# A nanobody against the strands and loops of a cupin domain

The target, a cupin domain-containing protein from Endozoicomonas, posed a problem of mixed chemistry. Its site set small nonpolar patches among acidic and basic side chains, so a binder had to cover the former without leaving the latter buried and unpaired. All structures and outcomes here came from prediction rather than measurement, and real binding may differ.

Target sequence: MSESTQSRVFSAGEAIAFWQPEPANGYVELRVSEHSAVASSRFETGIQVVAPGGFVREHQHNDQEELILVFEGEGVALLEGKEYPMCNGTTVYLVPHSRHKFTNTGEGPLKFFWVFMPKGLAEFFARIGRSKQPGDSAPDHFPRPASVKAVERETVFGD

Starting nanobody: QVQLQESGGGLVQAGGSLRLSCAASAADFEIGLMGWYRQAPGKERAAAAAALRSTSFPAADSVKGRFTISRDNAKNTVYLQMNSLKPEDTAVYYCAADALGDDDELYWGQGTQVTVSS

Folding the sequences together gives this model.
């Protein structure tokens, strides 16, 4: 049952979460998503935690806008060939087809909230990641699955 | 393809200084982000300092005021001036560089050992 008409507050660690493979490592939490108790027909939200030394490889989305708010850590956004600092309060707005990459350049995790419109990103994270329960220790870093390019094509990633 | 050549590591007494240097060579790519990451025993590799072509980030809190990154864009070379070194700074220091237009990886040097004796 989808109950997307109910307001909800998400606390840190409360939501469905997935450890992420190399090269980002770290994890994501899904907030408003069909993979969680609260969904919207229009968008998804969550957080991503990029581990020290990690990065979200360069990619683009053919059909989606994305908003990102950095709330912890230091990084660099590569956006269509230009580099921008990421730090607390940095907001990134992405239109469809905008190529982007996020690199952690700090000692600690790089954390950002994301909004993805229309939805489909949560499925990708779930399919390439490993379920994370509250209190779990981080696993050793693990590779992206051999099927990752198929998963990308079946979800929200463009060339 | 990007090749990174690091130099300047070694053994130094606490309170001393070292200067690390890293030159990037790339036939087909402009180099964007360059940085110095370090990995102490039992810890994840994490950035100590990083620089874009036109600006530098604040150094990591653990080395703030002691480490200064500088960059020569014409030579694609980044330097890390390390002053007032402490035993806690002992680590393998890796140069990293981002090749603009290459979406596969952040490129890494082989690493240079820095050992700070007390």
């Amino acid at each position: 049952m989808s109950e997307s008409t109910q307001s909800r507050v998400f606390s840190a660690g409360e939501a469905i979460a997935f450890w992420q493979p190399e090269p980002a490592n770290g994890y994501v939490e899904l907030r408003v998503s069909e993979h969680s108790a609260v969904a919207s027909s229009r968008f998804e939200t969550g957080i991503q935690v990029v581990a020290p030394g990690g990065f979200v490889r360069e990619h683009q989305h053919n059909d989606q806008e994305e908003l990102i708010l950095v709330f912890e850590g230091e990084g660099v956004a590569l956006l269509e060939g230009k580099e921008y600092p990421m730090c607390n309060g940095t907001t990134v707005y992405l239109v469809p087809h905008s190529r982007h990459k996020f690199t952690n350049t700090g000692e600690g995790p790089l954390k950002f909230f994301w909004v993805f419109m229309p939805k489909g990103l949560a499925e990708f994270f779930a399919r390439i990641g490993r379920s994370k329960q509250p209190g779990d220790s981080a696993p050793d870093h693990f590779p992206r699955p051999a099927s990752v390019k198929a998963v990308e094509r079946e979800t929200v990633f463009g060339d | 393809q990007v090749q990174l050549q690091e130099s300047g590591g070694g053994l130094v007494q606490a309170g001393g200084s070292l200067r690390l240097s890293c030159a990037a060579s790339a036939a087909d790519f402009e180099i964007g982000l360059m940085g110095w990451y370090r990995q102490a025993p039992g810890k994840e590799r994490a950035a100590a300092a990083a620089a874009l072509r036109s600006t530098s980030f604040p150094a990591a809190d653990s080395v703030k005021g002691r480490f200064t990154i500088s960059r020569d864009n014409a030579k694609n070379t980044v330097y890390l001036q390390m002053n007032s070194l402490k035993p806690e700074d002992t680590a393998v220091y890796y140069c990293a560089a981002d090749a603009l237009g290459d979406d596969d990886e952040l490129y890494w040097g082989q690493g240079t050992q820095v050992t700070v004796s007390s």

Residues are numbered sequentially along each chain, not by an antibody scheme. At the start, the binder's CDR1 and CDR2 loops lay over target Val76 and Glu83, CDR3 reached target Phe55, Leu78 and Lys101, and the framework met the target loop from Thr105 to Glu107. Each mutant carried one or two swaps in the binder and was compared with the working design, the best obtained up to then.

## 1. Leucine 52 to methionine

Swapping leucine 52 to methionine likely favored complex formation, by a wide margin. In CDR2, the leucine had rested against target Val76 and Glu83; methionine kept both and added Tyr84 and Pro85. Its longer, unbranched side chain presumably followed the strand surface farther. This mutant became the working design.

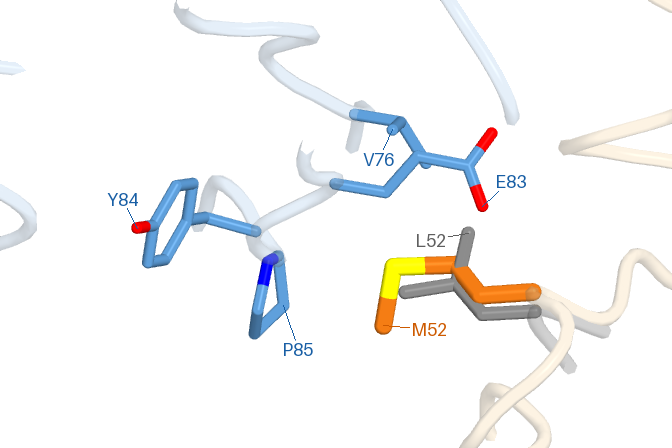
Leucine 52 to methionine, with the old side chain gray, the new one orange, and target Val76, Glu83, Tyr84 and Pro85 blue. In every panel, a dashed line is a polar contact in that particular model; the text counts only contacts that most of the models share.

## 2. Leucine 33 to tyrosine

Introducing the swap of leucine 33 to tyrosine decreased predicted affinity. Like leucine, this CDR1 tyrosine touched target Val76, Thr103 and Thr105 and made a backbone hydrogen bond to Glu83. Binder Ala50, however, lost contact with target Thr105, suggesting that the larger ring crowded its surroundings. Leucine stayed.

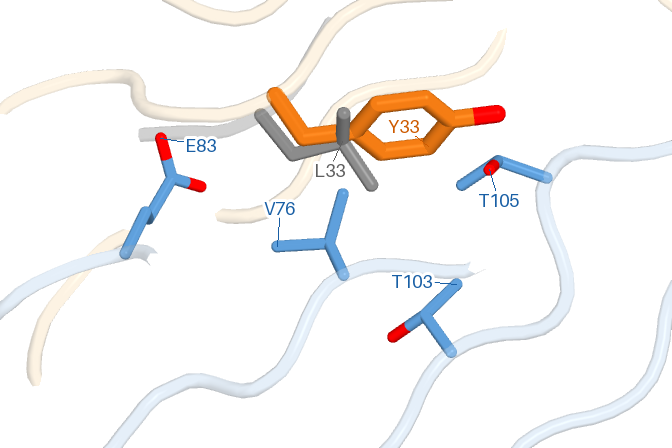
Leucine 33 to tyrosine, with target Val76, Glu83, Thr103 and Thr105.

## 3. Arginine 53 to tyrosine, aspartate 98 to tryptophan

It seemed that swapping arginine 53 to tyrosine and aspartate 98 to tryptophan left predicted affinity much lower. No reliable complex emerged. Arg53 in CDR2 had only grazed target Glu83, whereas Asp98 in CDR3 had formed a salt bridge with target Lys101. Losing that charge pair was a plausible cause, though the swaps were not separated. Both were discarded.

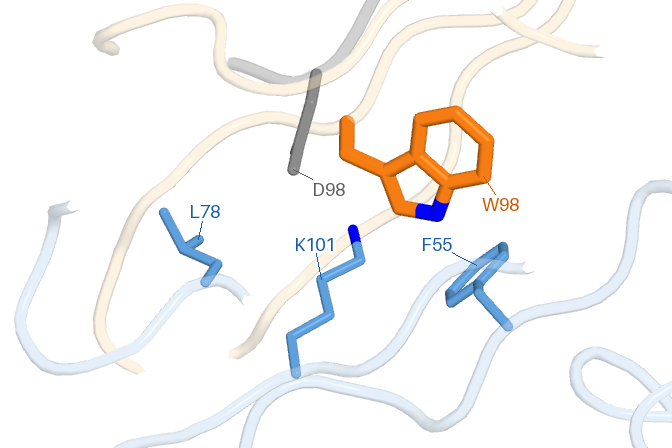
Aspartate 98 to tryptophan, with target Phe55, Leu78 and Lys101.

## 4. Phenylalanine 57 to lysine, aspartate 103 to glutamate

For phenylalanine 57 to lysine with aspartate 103 to glutamate, the computed effect on binding was favorable. Phe57 in CDR2 had lain against target Val76 and Pro85, and Asp103 in CDR3 had brushed target Glu58 and Arg99. Neither replacement made a lasting contact, so the contacts did not explain the gain. Both swaps entered the working design.

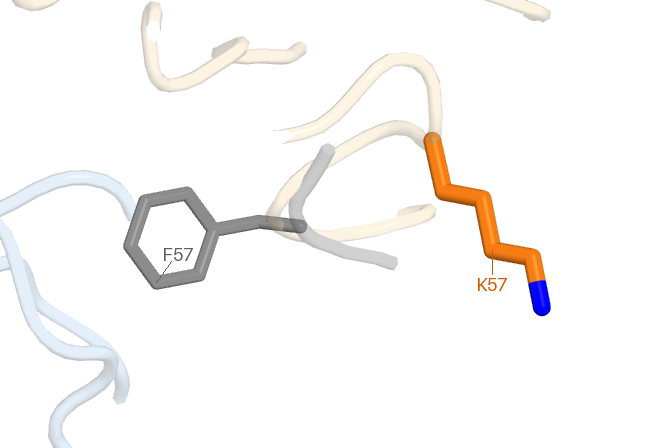
Phenylalanine 57 to lysine, with the old binder laid onto the new pose and no target residue near enough to draw.

## 5. Glutamate 105 to glutamine, leucine 106 to serine

Swapping glutamate 105 to glutamine and leucine 106 to serine, both in CDR3, tended to worsen modelled binding. A backbone hydrogen bond from Glu105 to target Lys101 dwindled to a faint contact. Serine still touched target Phe55 but offered the ring less nonpolar surface. Elsewhere, binder Leu33 left target Thr105, and binder Tyr37 lost its hydrogen bond to the backbone of target Asn104. Neither swap was kept.

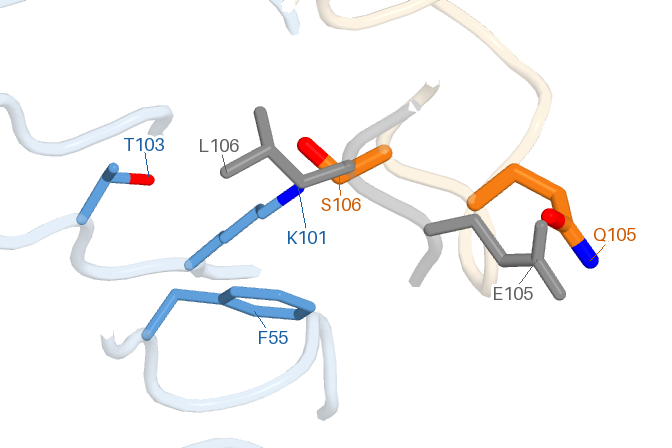
Leucine 106 to serine and glutamate 105 to glutamine, with target Phe55, Lys101 and Thr103.

## 6. Serine 56 to tryptophan

After the swap of serine 56 to tryptophan, the binder was predicted to hold the target far more loosely than the working design did. Neither residue made a stable target contact from this CDR2 position, leaving the drop unexplained by contacts. The mutant was set aside.

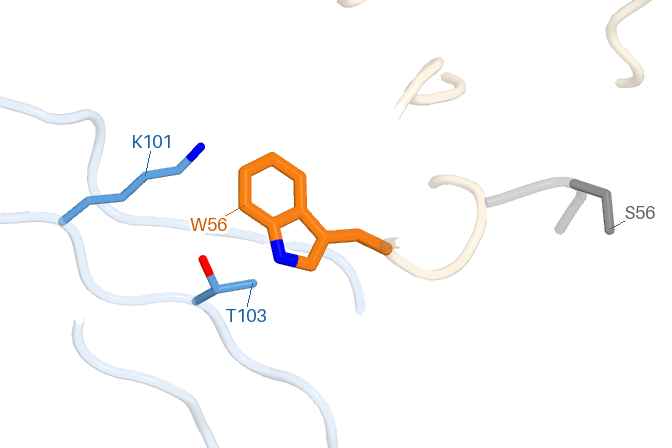
Serine 56 to tryptophan, with the old binder laid onto the new pose, beside target Lys101 and Thr103.

## 7. Methionine 52 to glycine

Swapping methionine 52 to glycine likely disfavored complex formation, and strongly. The binder had no dependable placement without the side chain that had covered target Val76, Glu83, Tyr84 and Pro85. The order of methionine, leucine and glycine suggested that nonpolar reach mattered here, although glycine may also have loosened CDR2. Methionine remained.

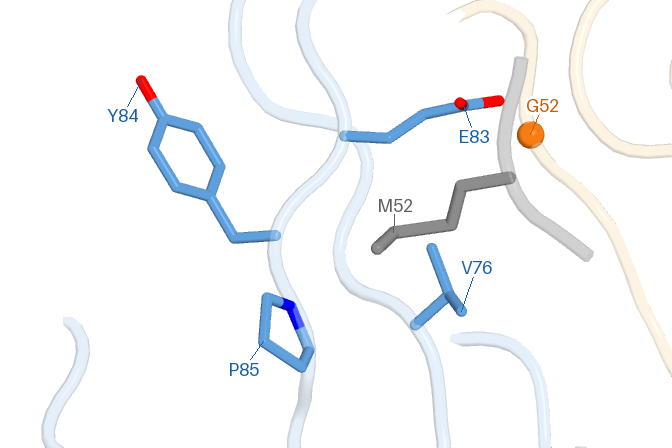
Methionine 52 to glycine, with target Val76, Glu83, Tyr84 and Pro85.

## 8. Serine 56 to tryptophan, proline 58 to asparagine

Introducing serine 56 to tryptophan together with proline 58 to asparagine increased predicted affinity. Neither original CDR2 residue had held a target contact. Trp56 now settled on target Val76 and Pro85, the patch once covered by binder Phe57, while Asn58 just reached target Glu74.

Since the same tryptophan had fared badly alone, its effect depended on position 58. Removing proline's backbone constraint may have let the loop turn the indole toward the target, though asparagine was never tested alone. The pair was carried forward.

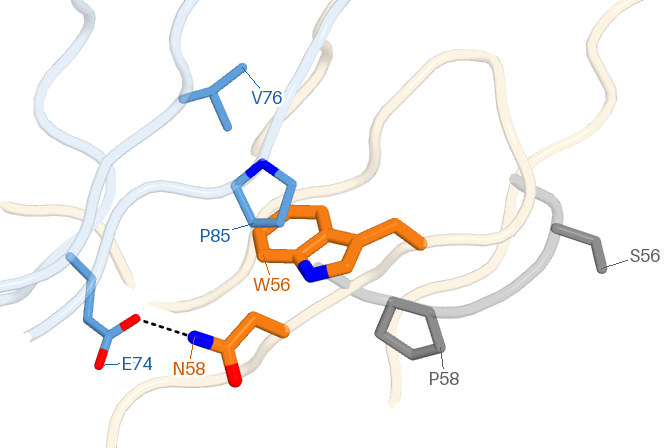
Serine 56 to tryptophan and proline 58 to asparagine, with the old binder laid onto the new pose, beside target Glu74, Val76 and Pro85.

## 9. Alanine 50 to arginine, aspartate 98 to serine

Swapping alanine 50 to arginine and aspartate 98 to serine appeared to leave computed affinity much lower. The binder's position became uncertain. Ala50 in CDR2 had fitted against target Thr105, where arginine probably lacked room, and serine could not replace the salt bridge to target Lys101. Either might have sufficed, and both were dropped.

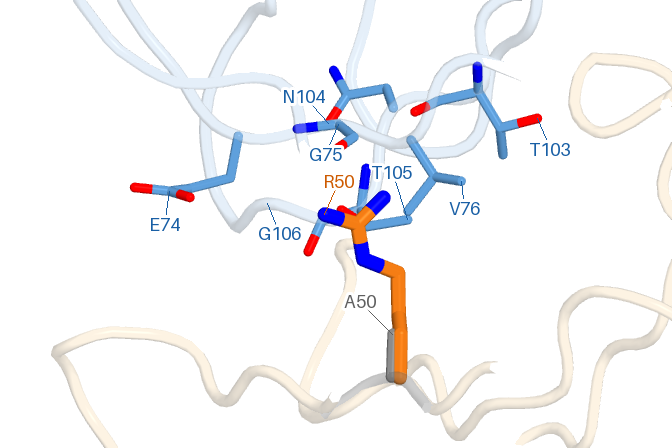
Alanine 50 to arginine, with the mutant laid onto the earlier pose, beside target Glu74 to Val76 and Thr103 to Gly106.

## 10. Leucine 33 to valine, glutamate 103 to lysine

For leucine 33 to valine with glutamate 103 to lysine, the predicted effect on binding was roughly null. The shorter valine kept target Val76 and the backbone bond to Glu83 but lost Thr103 and Thr105. Binder Glu103 had skimmed target Arg57; lysine lay against target Glu58 and bonded to it backbone to backbone, but approached the like charges of Arg57 and Lys149.

Binder Leu106 gained target Thr103, while binder Trp56 lost target Val76 and binder Arg53 lost a backbone bond to target Glu83. Gains and losses may have cancelled, and the working design stood.

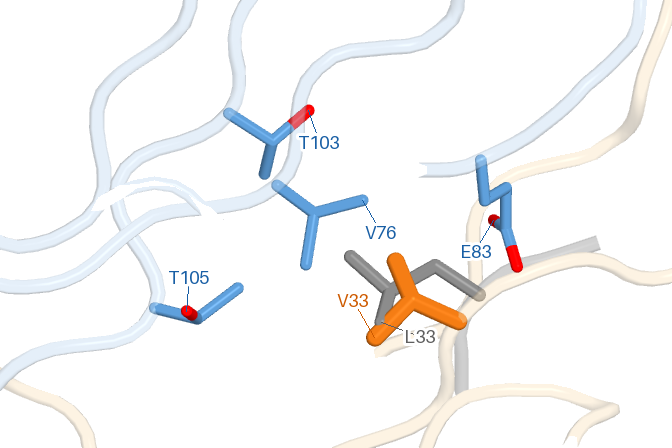
Leucine 33 to valine, with target Val76, Glu83, Thr103 and Thr105.

## 11. Aspartate 98 to glycine, glycine 101 to tyrosine

Swapping aspartate 98 to glycine and glycine 101 to tyrosine tended to worsen modelled binding severely. The salt bridge to target Lys101 vanished, and the tyrosine found no steady partner where binder Gly101 had brushed target Glu58. Binder Leu100 also left target Leu78, and binder Arg53 lost its backbone bond to target Glu83, consistent with a disturbance spreading from CDR3. Neither swap was retained.

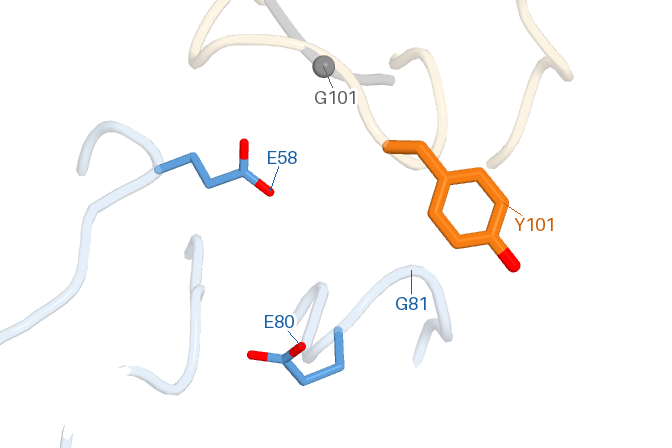
Glycine 101 to tyrosine, with target Glu58, Glu80 and Gly81.

## 12. Aspartate 98 to tyrosine, aspartate 104 to tryptophan

After swaps of aspartate 98 to tyrosine and aspartate 104 to tryptophan, the binder was expected to grip far more loosely than the working design. No credible arrangement was found. Asp104 had made only glancing contact with target Phe55 and Arg57, so suspicion fell again on the lost salt bridge, although two bulky rings could also have distorted CDR3. Both aspartates stayed.

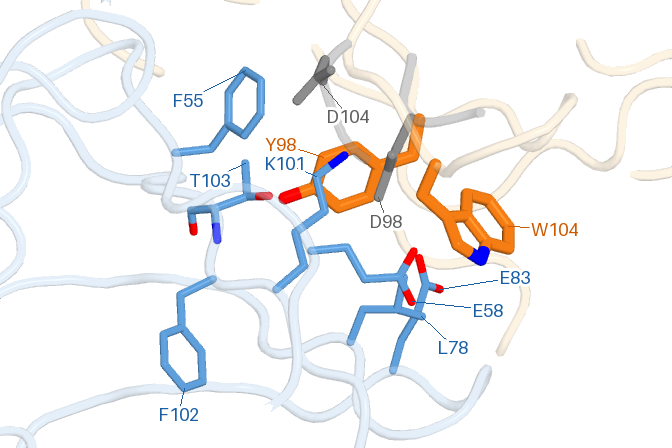
Aspartate 104 to tryptophan and aspartate 98 to tyrosine, with the mutant laid onto the earlier pose, beside target residues including Phe55, Glu58, Glu83 and Lys101.

## 13. Arginine 53 to lysine, aspartate 104 to methionine

Swapping arginine 53 to lysine and aspartate 104 to methionine likely left complex formation about as it was. Lysine preserved both the positive charge and the backbone hydrogen bond to target Glu83. Methionine traded light contacts with target Phe55 and Arg57 for packing against Glu58, while binder Glu105 lost its backbone bond to target Lys101. The swaps seemed tolerated but were not adopted.

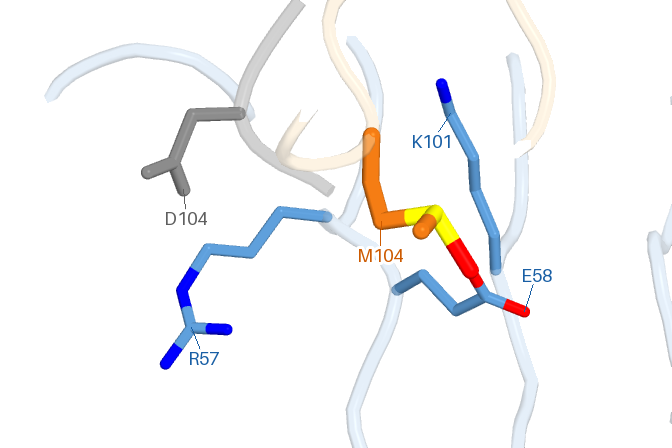
Aspartate 104 to methionine, with the old binder laid onto the new pose, beside target Arg57, Glu58 and Lys101.

## 14. Tryptophan 56 to glutamate

Introducing the swap of tryptophan 56 to glutamate decreased predicted affinity. Contact with target Val76 and Pro85 disappeared, as might be expected of a carboxylate offered a nonpolar patch. Binder Ala60 and Ser62 also parted from target Glu107, and binder Asp98 no longer pressed against target Lys101. With Asn58 present, the indole apparently helped seat the wider interface, and it was retained.

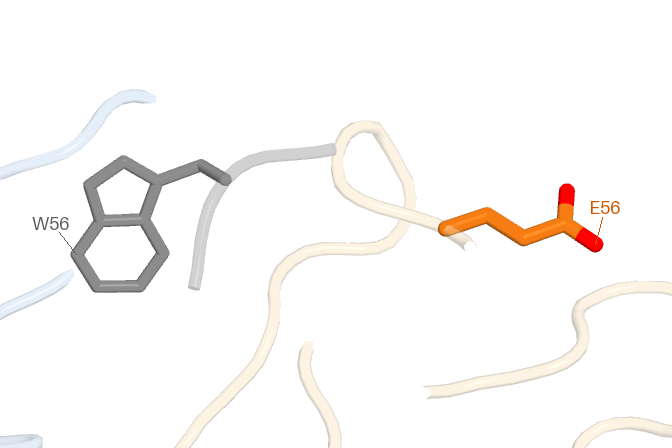
Tryptophan 56 to glutamate, with the old binder laid onto the new pose and no target residue within drawing range.

## 15. Glycine 32 to leucine

It seemed that swapping glycine 32 to leucine left modelled affinity far lower. The complex could not be placed with confidence. Gly32 in CDR1 had only grazed target Glu83, but it adjoined binder Leu33, whose backbone bonded to that residue. There may have been no room for a side chain, or the loop may have needed a conformation favored by glycine. The swap was rejected.

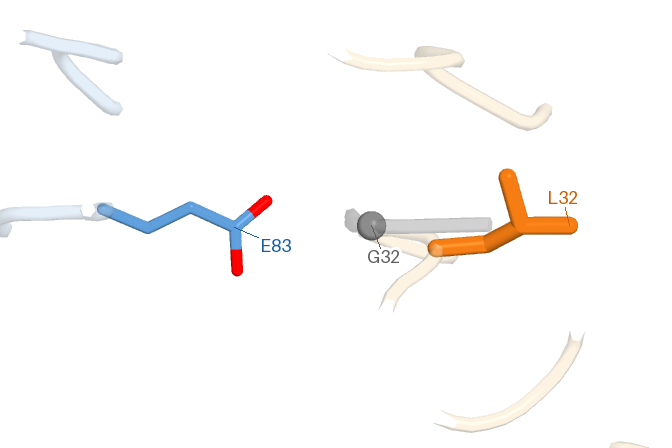
Glycine 32 to leucine, with the mutant laid onto the earlier pose, beside target Glu83.

## 16. Glycine 32 to arginine, leucine 106 to tyrosine

For glycine 32 to arginine with leucine 106 to tyrosine, the computed effect on binding was strongly unfavorable. In principle, arginine could have paired with target Glu83 and tyrosine stacked on target Phe55, where leucine had packed, but no reliable complex formed. Replacing Gly32 had already been damaging alone, so little could be inferred about the tyrosine. Neither swap was kept.

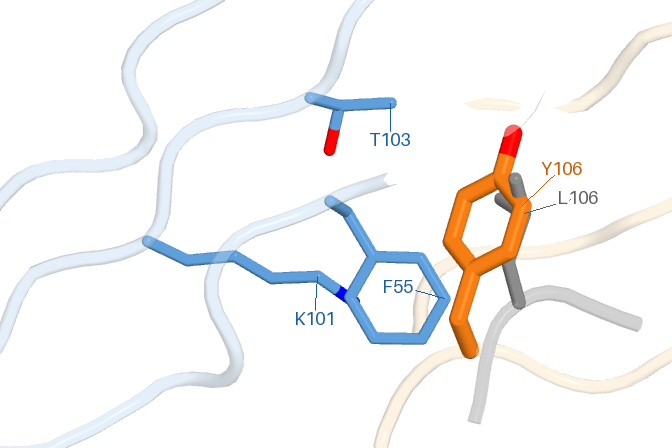
Leucine 106 to tyrosine, with target Phe55, Lys101 and Thr103.

## 17. Aspartate 98 to leucine

Swapping aspartate 98 to leucine tended to worsen predicted binding sharply. The binder lost any well-defined placement. Leucine is similar in shape but uncharged, so it removed both the possible repulsion from target Glu83 and the salt bridge to target Lys101. The attraction apparently mattered more, a reading that fitted the tryptophan, serine, glycine and tyrosine mutants too. Aspartate remained.

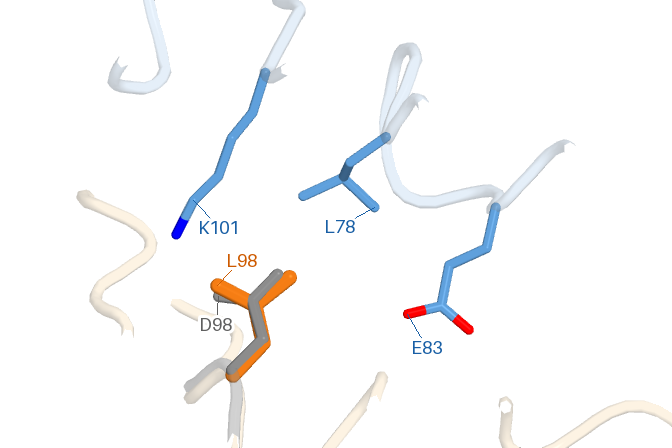
Aspartate 98 to leucine, with the mutant laid onto the earlier pose, beside target Leu78, Glu83 and Lys101.

## 18. Leucine 33 to proline, leucine 100 to phenylalanine

After swaps of leucine 33 to proline and leucine 100 to phenylalanine, the binder was predicted to hold on far more loosely than the working design. Its position was unresolved. Proline lacks an amide hydrogen and restricts the chain, which could have broken the backbone bond to target Glu83 and disturbed packing on Val76, Thr103 and Thr105. Phenylalanine might also have crowded target Leu78, which Leu100 had touched from CDR3. Both leucines stayed.

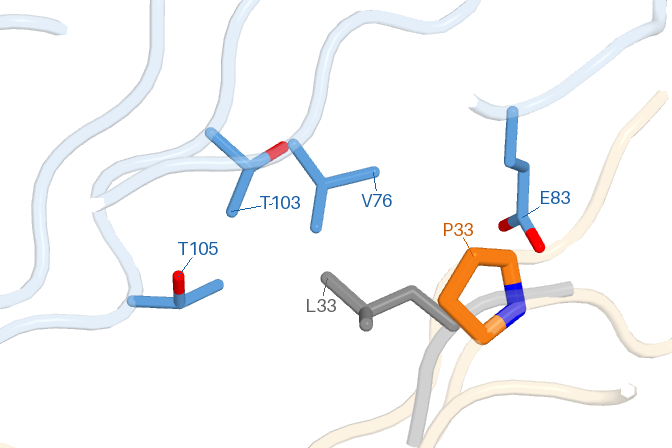
Leucine 33 to proline, with the mutant laid onto the earlier pose, beside target Val76, Glu83, Thr103 and Thr105.

## What the target favored

The best design was mutant 8, carrying Met52, Trp56, Lys57, Asn58 and Glu103. It was predicted to bind far better than the starting nanobody, with a confidently modelled interface.

Final nanobody: QVQLQESGGGLVQAGGSLRLSCAASAADFEIGLMGWYRQAPGKERAAAAAAMRSTWKNAADSVKGRFTISRDNAKNTVYLQMNSLKPEDTAVYYCAADALGDEDELYWGQGTQVTVSS

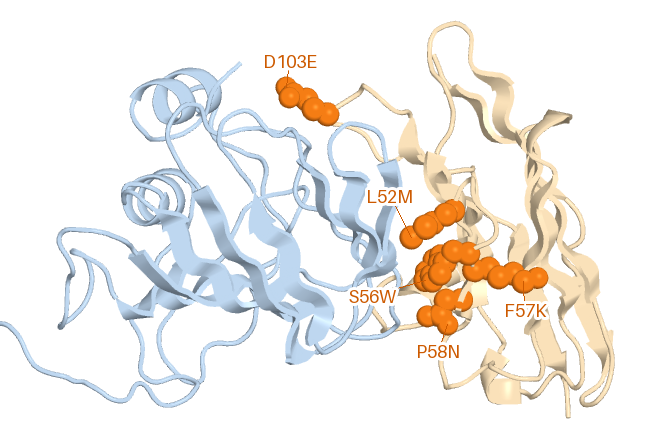
The whole final complex, with the target pale blue, the binder pale orange and the side chains that differ from the start as orange spheres.

The predictions favored nonpolar cover over target Val76 and Pro85, supplied by a long, flexible methionine at binder position 52 and a tryptophan at 56, the latter only with asparagine in place of Pro58. They also favored aspartate at binder position 98, opposite target Lys101, and glycine at 32. Binder position 33 suited a medium aliphatic residue that preserved the backbone bond to target Glu83.

Around this core, the favored design kept binder Leu100 and Leu106 on target Leu78 and Phe55, and small Ala50 on target Thr105. Its framework held the target's Asn104 to Glu107 stretch, including a salt bridge from binder Arg38 to target Glu107. Binder positions 53, 103 and 104 seemed more permissive, though they were only varied in pairs.

The predictions argued against removing the charge at binder position 98, adding a large side chain at 32, placing tyrosine at 33, stripping the side chain from 52, or putting glutamate on the nonpolar patch at 56.